# Shaping a nanobody against TBC-8

The target is TBC-8, a Rab GTPase-activating protein from Caenorhabditis elegans. The site is a mostly helical surface where acidic and basic side chains surround an exposed phenylalanine.

Target sequence, possibly a single domain: INTKEVRRMAWPYLLGLFEWNESPESRLEQFTSQYWQDIEEWRVLEAEVRRRDEEAFRAARARKAASPVREESCDVFEDPNEPTCSQHYDRENLITLFRANLHRIDKDVERCDRNLMFFSNKDNLESLRRVMYTYVRRNLEEGYTQGMCDLLAPLLVTFEDEALTLECFSLLMLRQRGKFPQRPGMSKCLLNLRSLIQVVDPQIYALISDIDYAQALSFAFRWFLLDFKRELSYECTYKVWEVIWAAQ

Starting nanobody: EVQLVESGGRLVRTGGSLRLSCAASGFTFDWYAMGWFRQAPGKEREVVAAISWSGDSTWHADFVKGRFTISRDNAKNTVYLQMNSLKPEDTAVYYCAADFSYAEDLYTPSAYDYWGQGTQVTVSS

Here is the predicted structure of the unmutated complex.
Amino acid sequence: INTKEVRRMAWPYLLGLFEWNESPESRLEQFTSQYWQDIEEWRVLEAEVRRRDEEAFRAARARKAASPVREESCDVFEDPNEPTCSQHYDRENLITLFRANLHRIDKDVERCDRNLMFFSNKDNLESLRRVMYTYVRRNLEEGYTQGMCDLLAPLLVTFEDEALTLECFSLLMLRQRGKFPQRPGMSKCLLNLRSLIQVVDPQIYALISDIDYAQALSFAFRWFLLDFKRELSYECTYKVWEVIWAAQ
Amino acid sequence: EVQLVESGGRLVRTGGSLRLSCAASGFTFDWYAMGWFRQAPGKEREVVAAISWSGDSTWHADFVKGRFTISRDNAKNTVYLQMNSLKPEDTAVYYCAADFSYAEDLYTPSAYDYWGQGTQVTVSS
């Protein structure tokens, strides 16, 4: 029994997607069906974004031709002639937020975990992009934060199933919500991670013990930890995650 | 990471023609409206032309209308400025710029997210 197959079976239960007495088959089918429905939805939204970008260009051109515009910074996509008394612009706000997040995702996917053979295949990079787009569409208030692709990638490599990966990643993000950028708890999380590394792999702990994990900028340092030893760093990281997940 | 690289600027005679190119990398080019700006010594940077993400809609400043044409090739991630009937007052450093969110306007430099380093165009009398 190889470790990857064991992780594929165990990680959904450790993350809390399935109860330990649950037979998951019908839920897996539901996840897959919902995943592709979500993709169909944001593809429609993407097309709307493109149409609105063309219309916004034409509107800006028309405003210049009619008279000088004195207006300072306005809300994105808001036309002064639109009925501003109805401030229910959730759709326009959604389009603006989604487009900005897609750009951030594309940028990170291009450079995410290039040391892994899995991502030398373009189809697998496209899978990573689709899952991340879908996650961010579900979670636009949170949005995309640099480094999310680095957490998503090991799950996709392990599961090789986009829908299952999305559901597990969503639960991971819920558990880790205060542990990612701009949260006061990040330093404590990194100190706990350092302590767990000391238990799991004292040789790696000795290599990194001179680095102060209490600093608020340690998110980039987690990426640095993954670069120490290609195979060992990834395996050590997975063992630390499994301990954390089991303790919760 | 993001790069916009202009090329094609050189010395030309009055009445001559010149084509500027701007090669884009490090971002999804066909999501962006593009603009050409110019800055003569001692003057503020001013918009010359702008083009929508698809290339279907364009705008040109009145001082270049009929002489300059903006275009783009999304397959090559490149925006162009064809400059005809050049005049000495067209002498400037020409910059390309990318604008993701152009609900504000297409004419103010602060509306553009990414900028090139510029290419010098000099028109001799």

All structures and outcomes here are computed, and nothing is measured. Numbering is sequential along each chain. Each step is compared with the reference, the best design so far.

## Aspartate 56 to glycine, alanine 103 to glycine

What do glycines do in the binding loops CDR2 and CDR3?

Prediction: The pair ranks higher and becomes the reference. Losing Asp56 removes a negative charge beside target Glu54. Position 103 goes from grazing target Arg63 to grazing Ala56, Phe57 and Ala60, and binder Tyr102 gains a backbone hydrogen bond to target Arg99. Either swap could be responsible.

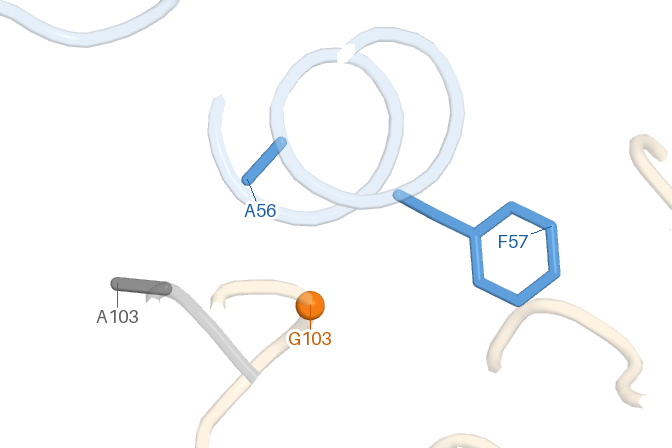
Alanine 103 (gray, overlaid on the new pose) to glycine (orange), beside target Ala56 and Phe57 (blue). Only one of the repeated predictions is pictured each time, with dashes for its possible hydrogen bonds; the text counts only contacts that most of the models share.

## Serine 54 to lysine, glycine 103 to tryptophan

How do larger residues fare in these loops?

Prediction: They come out far behind, and the reference stays. Ser54 hydrogen-bonds to target Glu54 in the reference, but the variant cannot be placed reliably. Crowding is a possible cause.

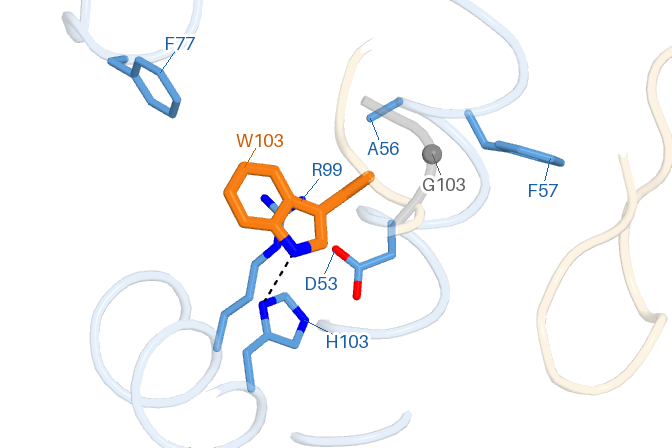
Glycine 103 to tryptophan, with target Asp53, Phe57, Arg99 and His103.

## Serine 52 to tyrosine, tryptophan 53 to tyrosine

What if CDR2 carries neighboring tyrosines?

Prediction: The modelled interaction probably gets weaker, so neither is kept. Tyr52 lies against target Asp53, Glu54 and Phe57 but lacks serine's hydrogen bond to Glu54. Tyr53 only brushes target Arg50, where tryptophan packs and bonds to the backbone. The binder shifts, perhaps to accommodate Tyr52.

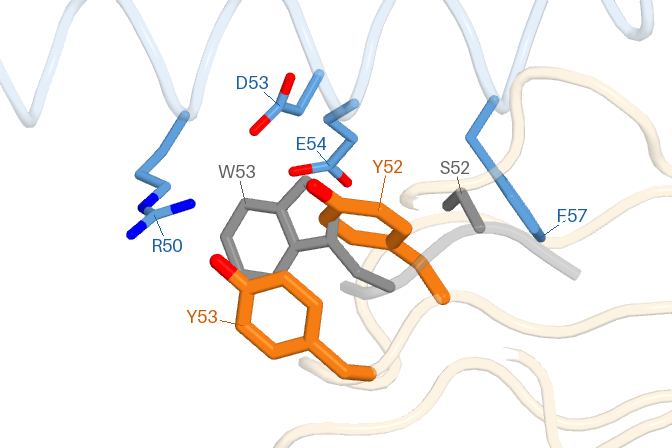
Serine 52 and tryptophan 53 to tyrosine, with target Arg50, Asp53, Glu54 and Phe57.

## Alanine 33 to threonine, glycine 56 to aspartate

What happens when Asp56 returns alongside a CDR1 swap?

Prediction: This design comes out ahead and is the new reference. Thr33 touches target Phe57, as alanine does, and Asp56 again sits near target Glu54. Binder Tyr32 and Phe100 gain contacts with target Glu110, which may explain more than the local changes do. The like-charge pairing appears tolerable.

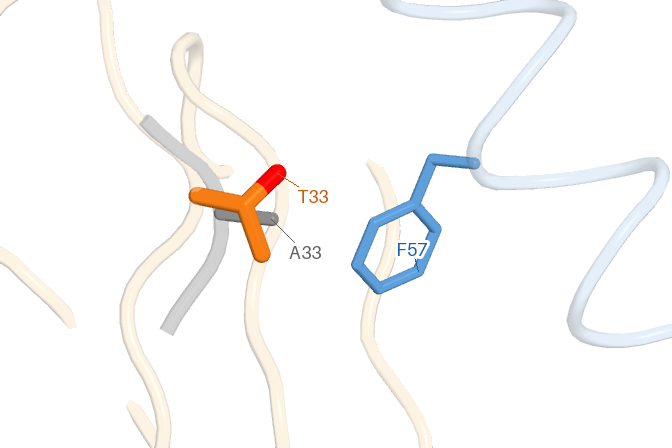
Alanine 33 to threonine, beside target Phe57.

## Phenylalanine 27 to glutamine, tyrosine 32 to histidine

How does a more polar CDR1 fare?

Prediction: It ranks lower and is dropped. Both positions still contact target Glu110, but binder Gly26 loses a hydrogen bond to target Arg114, and binder Thr28 loses bonds to target Glu110 and Arg129. These losses may outweigh new contacts from binder Glu1.

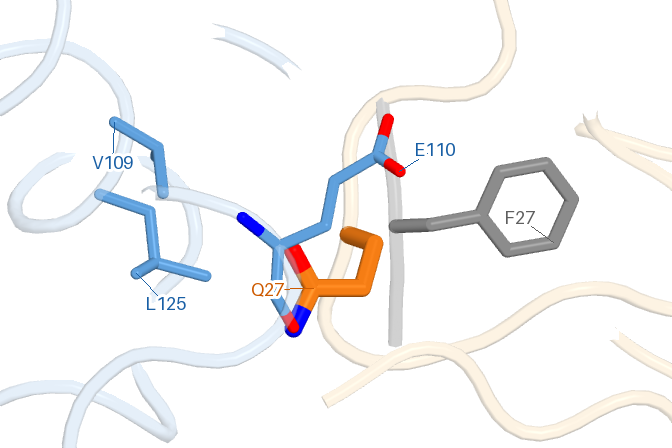
Phenylalanine 27 to glutamine, with target Val109, Glu110 and Leu125.

## Tyrosine 32 to aspartate, alanine 50 to tyrosine

What about an acid in CDR1 and a ring in CDR2?

Prediction: Together they are expected to hurt badly, and both are discarded. No dependable pose emerges. Asp32 might repel target Glu110, the tyrosine's bonding partner, while Tyr50 might not fit where alanine meets target Phe57.

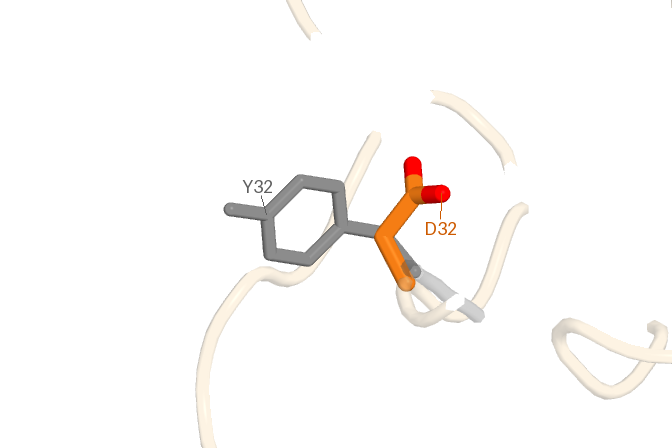
Tyrosine 32 to aspartate, with the old binder overlaid on the new pose.

## Threonine 28 to arginine, threonine 33 to alanine

What if CDR1 gains a positive charge and regains Ala33?

Prediction: The modelled interaction gets stronger, and both swaps carry forward. Thr28 hydrogen-bonds to target Glu110, Glu126 and Arg129. The longer arginine forms salt bridges with target Asp106 and Glu126 and bonds to Tyr133, despite nearby Arg129. Position 33 loses steady contact with target Phe57. Charge pairing is a plausible cause, though it is not isolated.

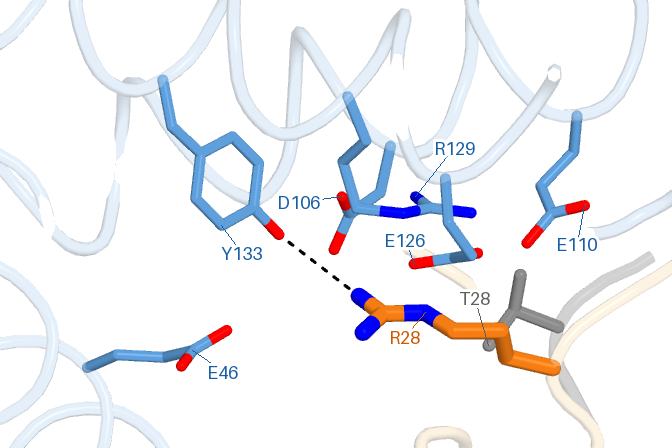
Threonine 28 to arginine, with target Asp106, Glu126, Arg129 and Tyr133.

## Tyrosine 107 to tryptophan

Does a larger CDR3 ring matter?

Prediction: The ranking is about level, so Tyr107 stays. Tryptophan keeps the packing against target Ala60 and Lys64 and adds Arg61, but gives up tyrosine's hydrogen bonds to the target backbone. These changes may cancel.

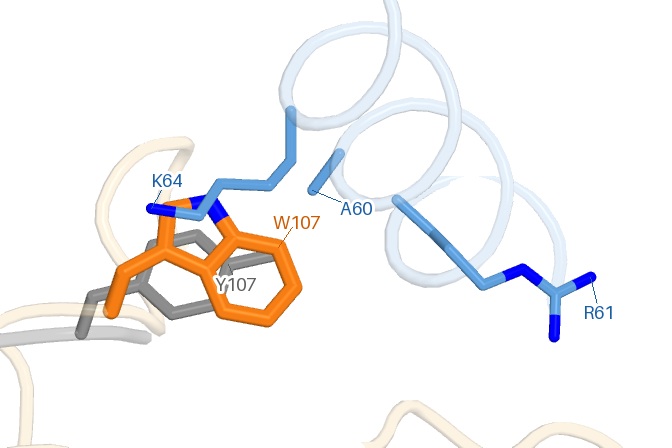
Tyrosine 107 to tryptophan, with target Ala60, Arg61 and Lys64.

## Alanine 33 to serine, leucine 106 to phenylalanine

What do these swaps around target Phe57 do?

Prediction: Little changes, and neither is kept. Ser33 picks up contact with Phe57, while Phe106 extends leucine's packing against target Phe57 and Ala60 to Arg61. Binder Arg28 loses its bridge to target Asp106, possibly offsetting this.

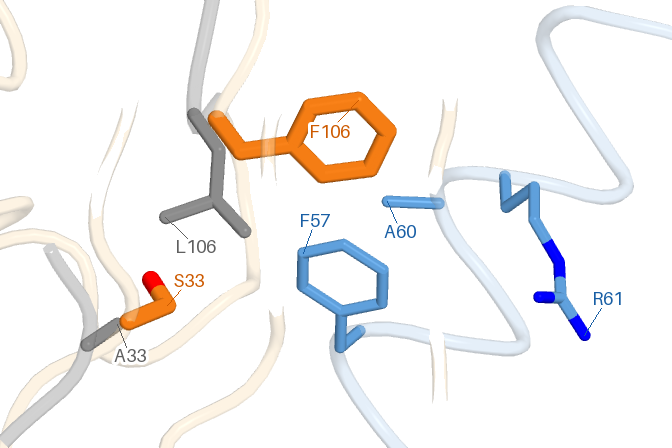
Alanine 33 to serine and leucine 106 to phenylalanine, with target Phe57, Ala60 and Arg61.

## Aspartate 56 to glutamate

How does a longer acid fare in CDR2?

Prediction: It roughly ties with the reference, which stays. Glutamate reaches target Arg58 for a salt bridge but remains near target Glu54. Other contacts come and go, and the bridge brings no net gain.

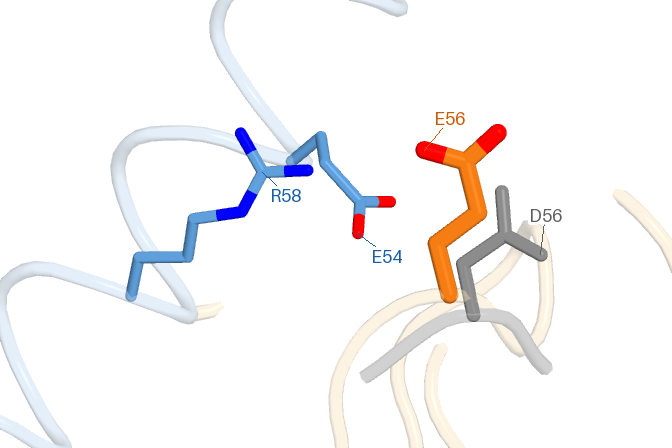
Aspartate 56 to glutamate, with target Glu54 and Arg58.

## Leucine 106 to phenylalanine, alanine 111 to glutamate

What if Phe106 comes with another CDR3 swap?

Prediction: The rank hardly moves, so the reference holds. Phe106 again adds contact with target Arg61. Neither alanine nor glutamate at 111 steadily touches the target.

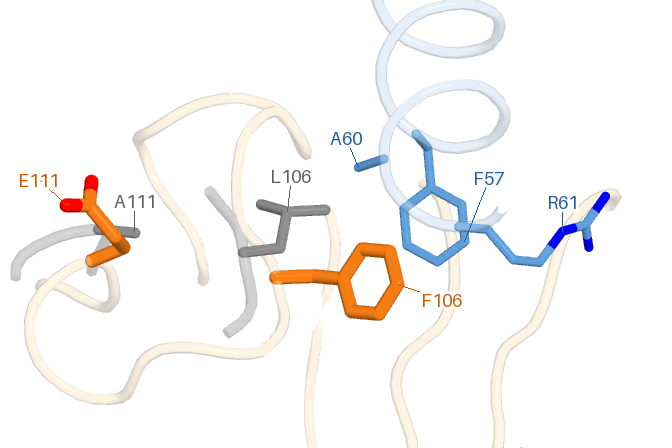
Leucine 106 to phenylalanine and alanine 111 to glutamate, with target Phe57, Ala60 and Arg61.

## Leucine 106 to phenylalanine

What does this swap do alone?

Prediction: It is about neutral, and Leu106 remains. The ring covers target Phe57, Ala60 and Arg61, but binder Tyr107 loses its hydrogen bonds to the target backbone. Leucine seems sufficient for this patch.

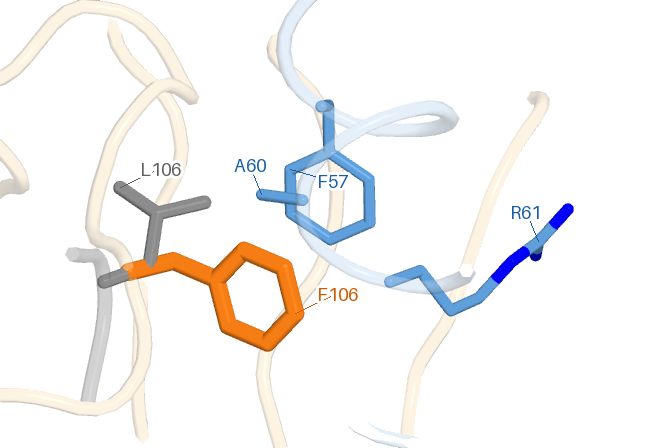
Leucine 106 to phenylalanine, with target Phe57, Ala60 and Arg61.

## Alanine 98 to arginine, phenylalanine 100 to glutamate

How do opposite charges in CDR3 fare?

Prediction: They come out slightly ahead and join the reference. Arg98 forms a salt bridge with target Glu110, where alanine has no steady contact. Position 100 trades packing against Glu110 for a bridge to target Lys107. Both charges find partners, so neither gets sole credit.

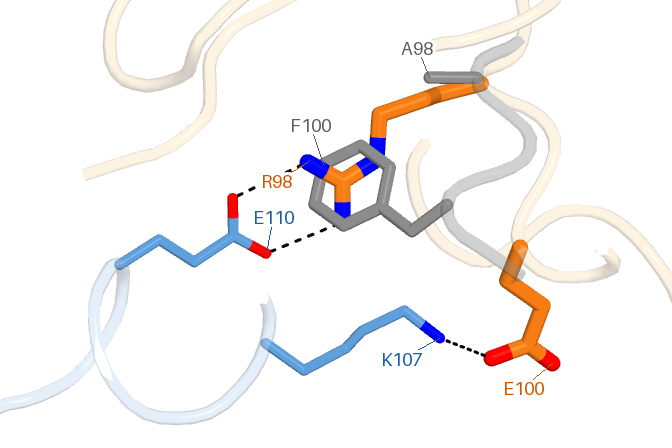
Alanine 98 to arginine and phenylalanine 100 to glutamate, old binder overlaid, with target Lys107 and Glu110.

## Glutamate 104 to methionine

Does this CDR3 charge matter?

Prediction: The modelled interaction is essentially unchanged, and Glu104 stays. Methionine loses the salt bridge to target Arg99 but keeps the backbone hydrogen bond to target Arg63, suggesting that the bridge is dispensable.

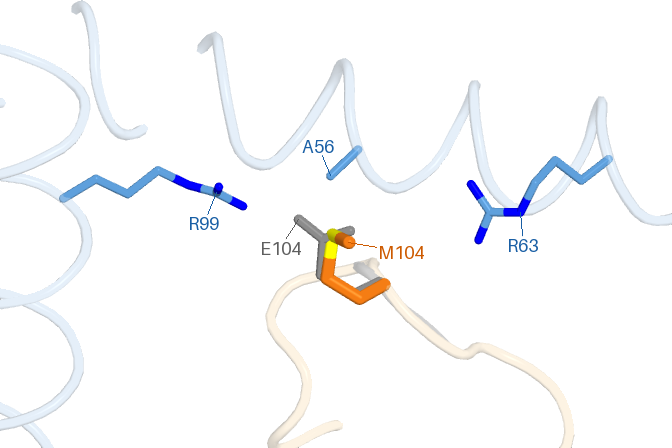
Glutamate 104 to methionine, with target Ala56, Arg63 and Arg99.

## Tryptophan 31 to phenylalanine

What does a smaller CDR1 ring do?

Prediction: It is expected to help slightly and is kept. The ring stays against target Arg50 and exchanges Glu46 for Asp106 and Arg129, perhaps fitting more snugly. Binder Arg28 leaves target Asp106 and Tyr133 and settles against Glu126.

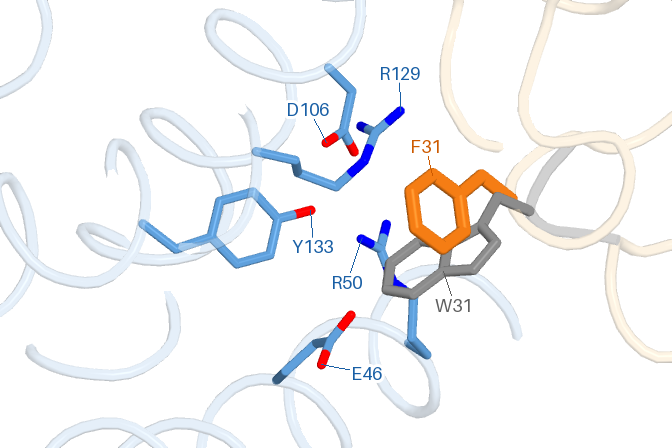
Tryptophan 31 to phenylalanine, with target Glu46, Arg50, Asp106 and Arg129.

## What does this target want?

This last reference is the overall best and ranks far above the start in the prediction. It carries threonine 28 to arginine, tryptophan 31 to phenylalanine, alanine 98 to arginine, phenylalanine 100 to glutamate and alanine 103 to glycine.

Final nanobody: EVQLVESGGRLVRTGGSLRLSCAASGFRFDFYAMGWFRQAPGKEREVVAAISWSGDSTWHADFVKGRFTISRDNAKNTVYLQMNSLKPEDTAVYYCARDESYGEDLYTPSAYDYWGQGTQVTVSS

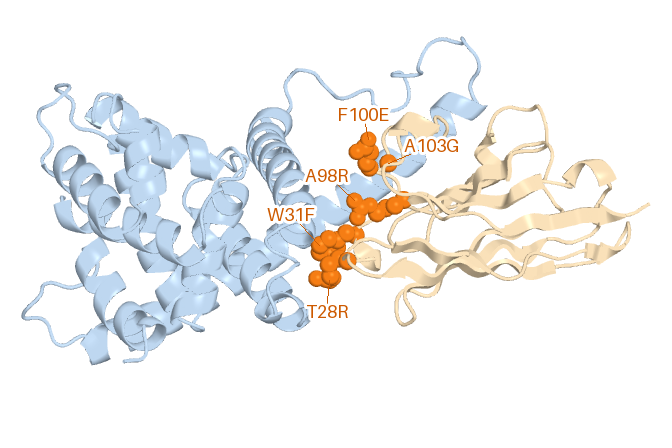
The final complex, with the target pale blue, the binder pale orange and changed side chains as orange spheres.

The predictions favor small residues around target Glu54 and Phe57: binder serines 52, 54 and 57 for hydrogen bonds, and Ala50 for packing. Binder Phe31, Trp53, Trp59, Tyr102, Leu106 and Tyr107 supply broad contact with the helices. Matching charges also appear useful, with binder Arg28, Arg98 and Glu100 facing target Glu126, Glu110 and Lys107, respectively.

Binder positions 33, 56 and 104 tolerate some variation, and enlarging 106 or 107 brings no predicted gain. The predictions discourage added bulk at 50, 52, 54 and 103, and polar replacements for Phe27 and Tyr32, though all these warnings rest on paired swaps.